A proline set in a helix, between a glutamate and a phenylalanine, was the landmark of this site on a fluoroacetyl-CoA thioesterase from the PVC group of bacteria. Its nonpolar ring lay among acidic side chains, with a strand running nearby. The binder was a nanobody, numbered here sequentially along the chain and not by an antibody scheme. All structures and changes in binding were computed with a model, and none was measured.

The target sequence was: MKSAPKIGLEHRRTFTVEQRHLIVFSDDQMPAVLSTPNLILEMEITAREALEPFLDDHERSVGVSLDIAHSAPSLLGFAVTCRARVLGVEGDVVNFQIEASDEIELLSRGHHRRRVVDTARLRRRIEKKQAKRGG

The starting nanobody was: QVQLQESGGGLVQAGGSLRLSCAASRSLSSFLRINWYRQPPGMQRELVATIYRTGRTTYADSVKGRFTISRDRARNTVYLQMNSLKPEDTGVYYCNADILTSSGTGFDSYWGQGTQVTVSS

The predicted pose of the binder on its target:
């Protein structure tokens, strides 16, 4: 990293729940709600964005771990705000508290760890893995 | 304070091109990201393209392959090159930027005044 993020740095990102975010049930008696996977994606993007200003041009961050509780539903058309707050930096790993709320209530809270990686190094690792499949 | 000034809008025929500019009052390296949004007539404002401080870019599906966001760090300016324009690209285009607060614990968001783009059939 060209610099470390400050502990307590918080980034926010708001999205509107759209049809593509909804869980599909096999039973039409259930109302459509924001799916856990799509909520997780939006929270992860929020954490990734929070780190972008601190990365060198040849660096990116990748997710290492994610541990959340999805405790309330949200619905088509609701605005959902995701928050990512830096709890600590340990070497090349940044620890986040992540959470999401809609217009009504808290939807999810948890923790997320991201590792800062060199893109050339990651490319070499991927290429080696691809080569092993071929053999 | 951050000031963002858009320019380059106007009337263009379908299939034509325009280049929008967003001049910033601060170094571009101080921004998390710079966005172009548009607001079509009678519709909500929508994200069109983003350039991050690292140079990474993203685009709305509706403009991929036709629009290109870029920057000139020496001139503190971000551009939106719009090719193969369609009537549905008509709207007010806004420059928007997020910047780290002075405390280092959050981000503030800034908006330009907008520039009109009208694409005639």

That proline, the target's Pro53, was touched by all three binding loops, through Leu32 of CDR1, Arg53 of CDR2 and Phe107 of CDR3. Beside it, the target's Glu49 formed a salt bridge with the binder's Arg33, and its Glu52 accepted a hydrogen bond from Thr54. CDR3 also rested Leu100 on the target's Phe54 and reached along the strand. Each mutant was compared with the parent sequence, meaning the best design up to that point.

The mutant R56Q+G106Y was predicted to bind far more weakly, and no reliable pose emerged. Arg56 of CDR2 had sat near the target's Arg48, a pairing of like charges, while Gly106 of CDR3 had only grazed the target's Leu9 and Glu10. Glutamine removed a charge and tyrosine added a large ring beside the strand, but their effects could not be separated.

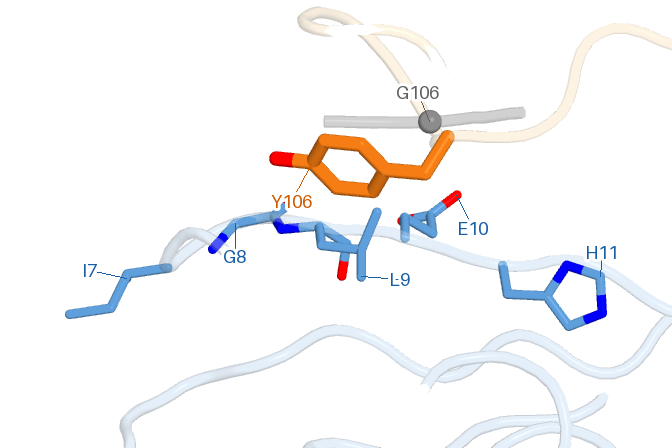
G106Y is laid onto the parent's pose near the target's Leu9, Glu10 and His11, with the old side chain in gray, the new one in orange and target residues in blue. In every panel, a dashed line is a polar contact in that particular model; the text follows the consensus of the predictions, so the two can differ.

R53Y was expected to be a much weaker binder. Although close to the target's positively charged Lys2, the binder's Arg53 had packed on Pro53 and donated hydrogen bonds to the backbone of Glu52 and Leu55. The model could not place the mutant with confidence. Arginine suits the exposed carbonyls at the end of a helix, and a rigid aromatic ring probably could not serve them in the same way.

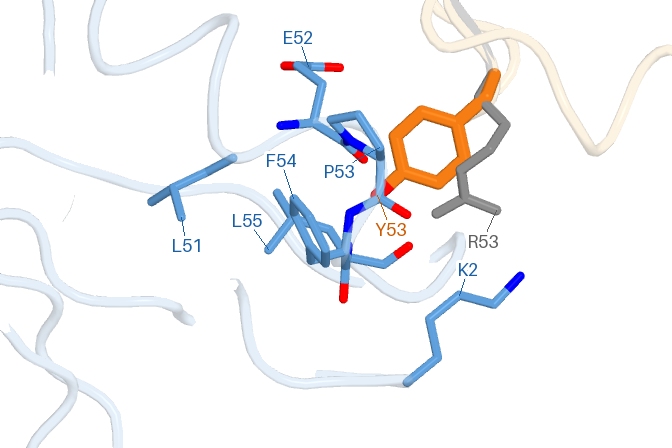
R53Y is laid onto the parent's pose among the target's Lys2, Glu52, Pro53 and Leu55.

With R56M+T105I, predicted binding fell steeply and the pose became uncertain. Methionine removed the charge near the target's Arg48, while isoleucine replaced Thr105 of CDR3, whose backbone had been hydrogen-bonded to that of the target's Glu10. Such a bond needs no particular side chain, so the old contacts did not explain the loss.

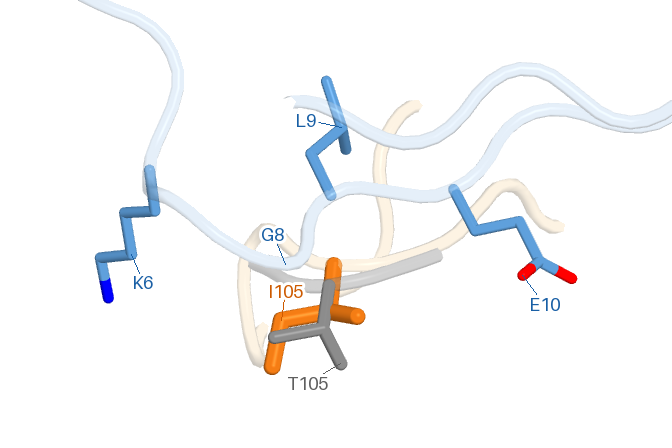
T105I is shown beside the target's Lys6, Gly8, Leu9 and Glu10.

L32I+L100P was also predicted to bind much more weakly, with no dependable pose. The binder's Leu32 had lain against the target's Glu49 and Pro53, and Leu100 against Phe54. Isoleucine only rearranges the carbons of leucine, whereas proline shortens the side chain and constrains the backbone. Proline was thus the likelier culprit, although this pair alone could not show it.

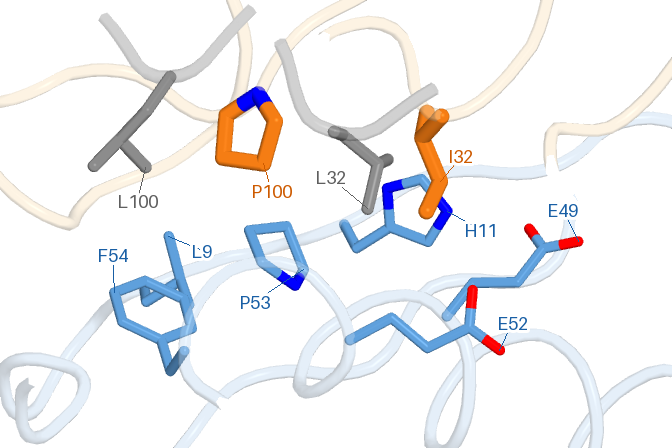
L32I+L100P is shown with the target's Glu49, Glu52, Pro53 and Phe54.

Y52M+G104R gave a far weaker expected binder that the model could not dock convincingly. Tyr52 of CDR2 had hydrogen-bonded to the target's Glu49 and packed on Glu52, and methionine has neither its hydroxyl nor its flat face. Gly104 of CDR3 had brushed the target's Lys6 and Leu9, so arginine there may have brought a positive charge close to a lysine. Either substitution could have been responsible.

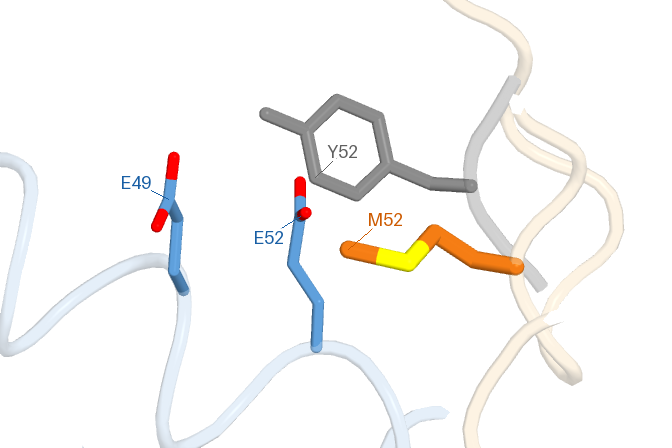
Y52M is shown next to the target's Glu49 and Glu52.

G106K+F107T was predicted to bind about as tightly as the parent sequence, which was retained. Phe107 had packed on the target's Leu9, His11 and Pro53, but neither new residue held a lasting contact. Instead the nanobody shifted. Its Arg33 traded the salt bridge with Glu49 for a bond to that residue's backbone and took over packing on Pro53 from Arg53, while the framework residue Gln44 hydrogen-bonded to the target's Thr16. The new contacts apparently offset those lost.

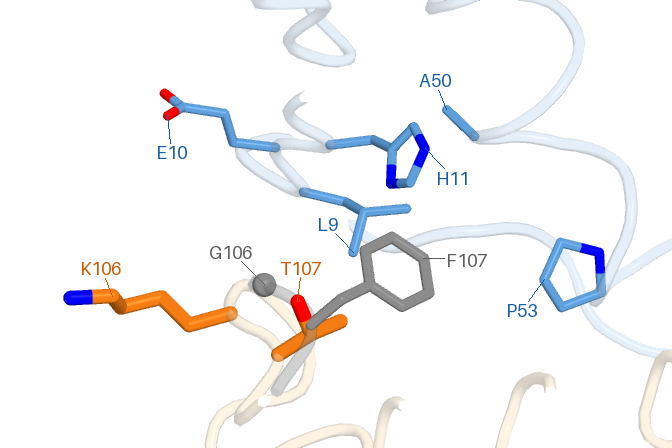
G106K+F107T is shown with the target's Leu9, Glu10, His11 and Pro53.

L32I on its own was predicted to bind more tightly, and it became the parent sequence. Where leucine had touched the target's Glu49 and Pro53, isoleucine touched Glu52 and Pro53. The binder's Arg33 now also packed on Glu49, and Thr54 on the target's Arg60. Branching nearer the backbone seemed to let CDR1 settle better against the helix. The result also pointed to L100P as the damaging part of the earlier pair.

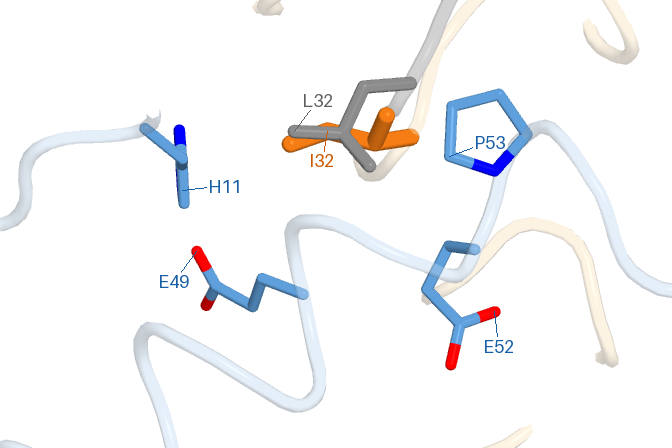
L32I is shown against the target's Glu49, Glu52 and Pro53.

For R33E+T54D, the prediction was much weaker binding, without a trustworthy pose. The binder's Arg33 had been salt-bridged to the target's Glu49, and Thr54 had leaned on Arg60. Aspartate might have paired with that arginine, but both substitutions brought negative charge toward a helix already bearing Glu49 and Glu52. Repulsion was a plausible cause, though neither was tested alone.

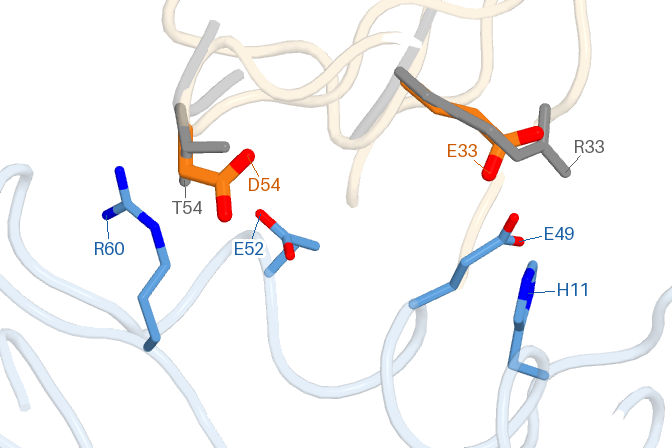
R33E+T54D is laid onto the parent's pose near the target's Glu49, Glu52 and Arg60.

G106M+F107W was expected to bind far more weakly, and its position on the target was unresolved. In the parent sequence, Phe107 lay between strand and helix, against the target's Leu9, Glu10, His11, Ala50 and Pro53. Tryptophan may have been too large for that space, especially with methionine replacing the neighbouring glycine, which had scarcely met the strand.

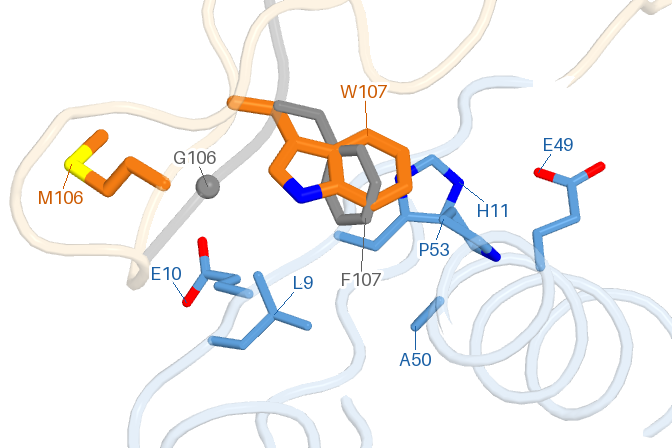
G106M+F107W is shown among the target's Leu9, His11, Ala50 and Pro53.

T54H+R56H was expected to be a stronger binder and was carried forward with Ile32. His54 kept the packing on the target's Arg60 and added a hydrogen bond to Glu52. His56 had no persistent contact, but the like-charge pairing with the target's Arg48 was gone. A mostly neutral ring that can donate or accept hydrogen bonds suits a patch of mixed charge. Relief of repulsion may have helped too, although removing Arg56 had not ensured a gain in the earlier pairs.

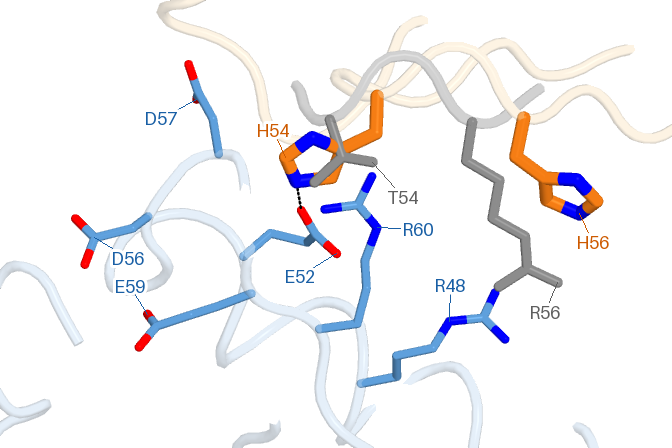
T54H+R56H is shown with the target's Arg48, Glu52, Asp57 and Arg60.

Predicted binding dropped sharply with G104E+T105L, which yielded no credible pose. The binder's Gly104 had made only light contact with the target's Lys6 and Leu9, next to the backbone bond between Thr105 and Glu10. Glutamate might have attracted the lysine, but it also replaced a flexible glycine and added an acid near Glu10. The pair left the cause open.

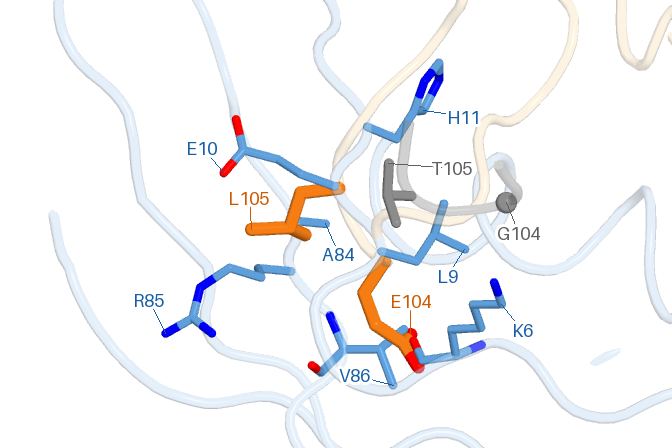
G104E+T105L is laid onto the parent's pose near the target's Lys6, Leu9 and Glu10.

T105L alone was predicted to bind much more weakly as well, so the glutamate had not been needed for a large loss. Leu105 kept the backbone bond to the target's Glu10 and added packing on Lys6 and Gly8. Elsewhere, however, the binder's Arg53 lost a salt bridge that it had by then formed with Glu52, and its Asp61 lost one with the target's Arg20. A local gain in packing seemed to have been paid for across the interface.

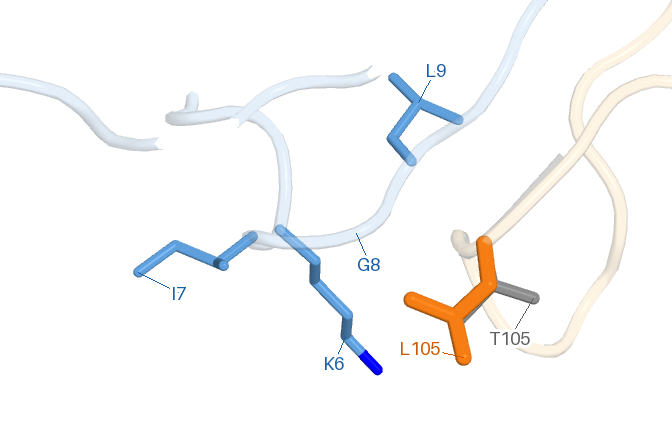
T105L is shown alongside the target's Lys6, Ile7, Gly8 and Leu9.

T105L+G106V left predicted binding essentially unchanged, and the parent sequence stayed in place. Leu105 made the same contacts as in the single mutant, and Val106 skimmed the target's Leu9 and Glu10 much as glycine had. This time the distant salt bridges were not lost. Valine therefore offset the cost of leucine, perhaps through the shape of the loop, since its own contacts offered no explanation.

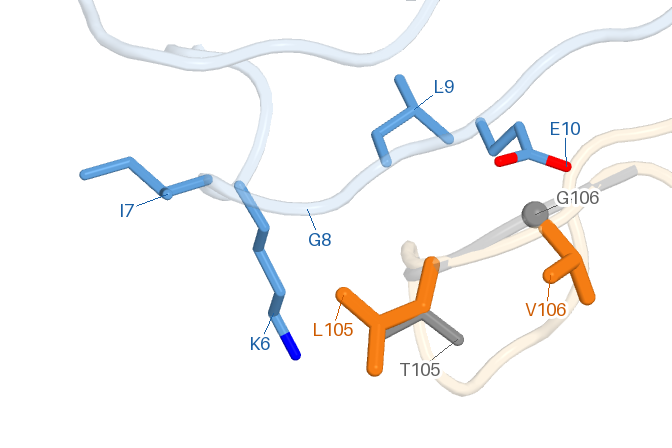
T105L+G106V is shown with the target's Lys6, Gly8, Leu9 and Glu10.

R53F+H54A was expected to be a far weaker binder and had no well-defined pose. Both CDR2 residues had engaged the target's Glu52, Arg53 through a salt bridge and a bond to its backbone, and His54 through a hydrogen bond. Neither new side chain can donate such a bond, and alanine is probably too short to reach Arg60. The outcome echoed R53Y, though here alanine may have shared the blame.

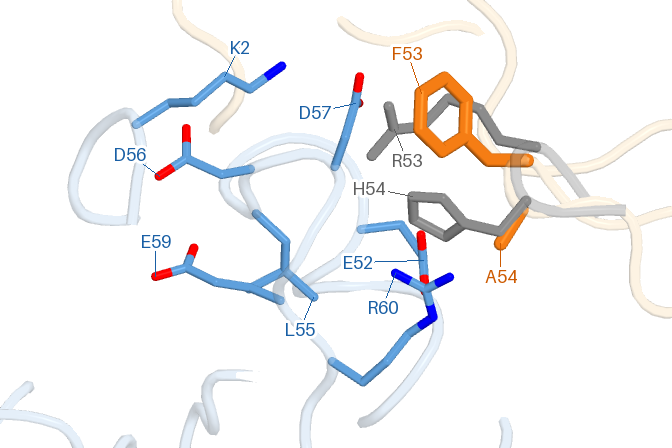
R53F+H54A is laid onto the parent's pose near the target's Lys2, Glu52, Leu55 and Arg60.

I32V+H54N was predicted to bind more tightly and replaced the parent sequence. Val32 kept only Pro53 of the helix residues that isoleucine had touched. Asn54 gave up Glu52 and Arg60 for a hydrogen bond to the backbone of the target's Leu55. The pose shifted, and the binder's Arg33 exchanged its salt bridge with Glu49 for bonds to His11 and the Glu49 backbone. Tyr52 lost its bond to Glu49, while Gln44 gained one to the target's Thr16. The two smaller side chains may have allowed a better seating, but neither could be credited alone.

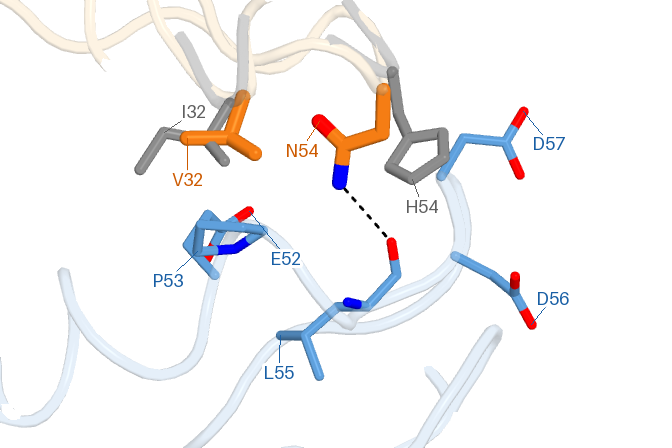
I32V+H54N is shown with the old binder laid onto the new pose, near the target's Glu52, Pro53 and Leu55.

This mutant was the best design overall. It differed from the start by L32V+T54N+R56H and was predicted to bind far more tightly, with a confidently modelled interface. His56, without a steady partner when introduced, now hydrogen-bonded to the target's Glu52, Arg60 and the backbone of Asp57.

The final sequence was: QVQLQESGGGLVQAGGSLRLSCAASRSLSSFVRINWYRQPPGMQRELVATIYRNGHTTYADSVKGRFTISRDRARNTVYLQMNSLKPEDTGVYYCNADILTSSGTGFDSYWGQGTQVTVSS

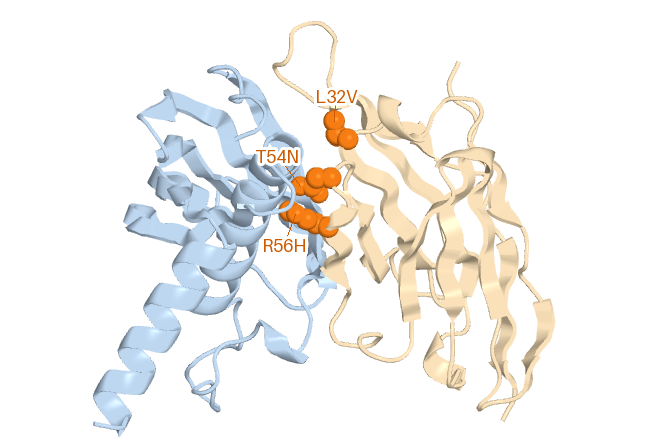
The whole final complex is shown with the target in pale blue, the binder in pale orange and the side chains that differ from the start as orange spheres.

For this target, the predictions favored a compact, branched aliphatic residue at binder position 32 to cover Pro53, with Tyr52 packed alongside and Leu100 on the target's Phe54. Around the acidic helix and the loop after it, they favored hydrogen-bonding side chains: arginine at binder position 33, asparagine or histidine at 54, and histidine at 56. Arg53 was best kept, although its contacts in the final pose no longer showed why. Along the strand, the preferred CDR3 held backbone bonds from Ser103 to the target's Lys6 and from Thr105 to Glu10, with Phe107 on Leu9 and His11, though that ring could be given up in a shifted pose. The predictions argued against aromatic residues at binder position 53, leucine at 105 without a compensating neighbour, and probably proline at 100. On the weaker evidence of paired substitutions, they also disfavored acids facing the helix, charged residues at 104 and tryptophan at 107.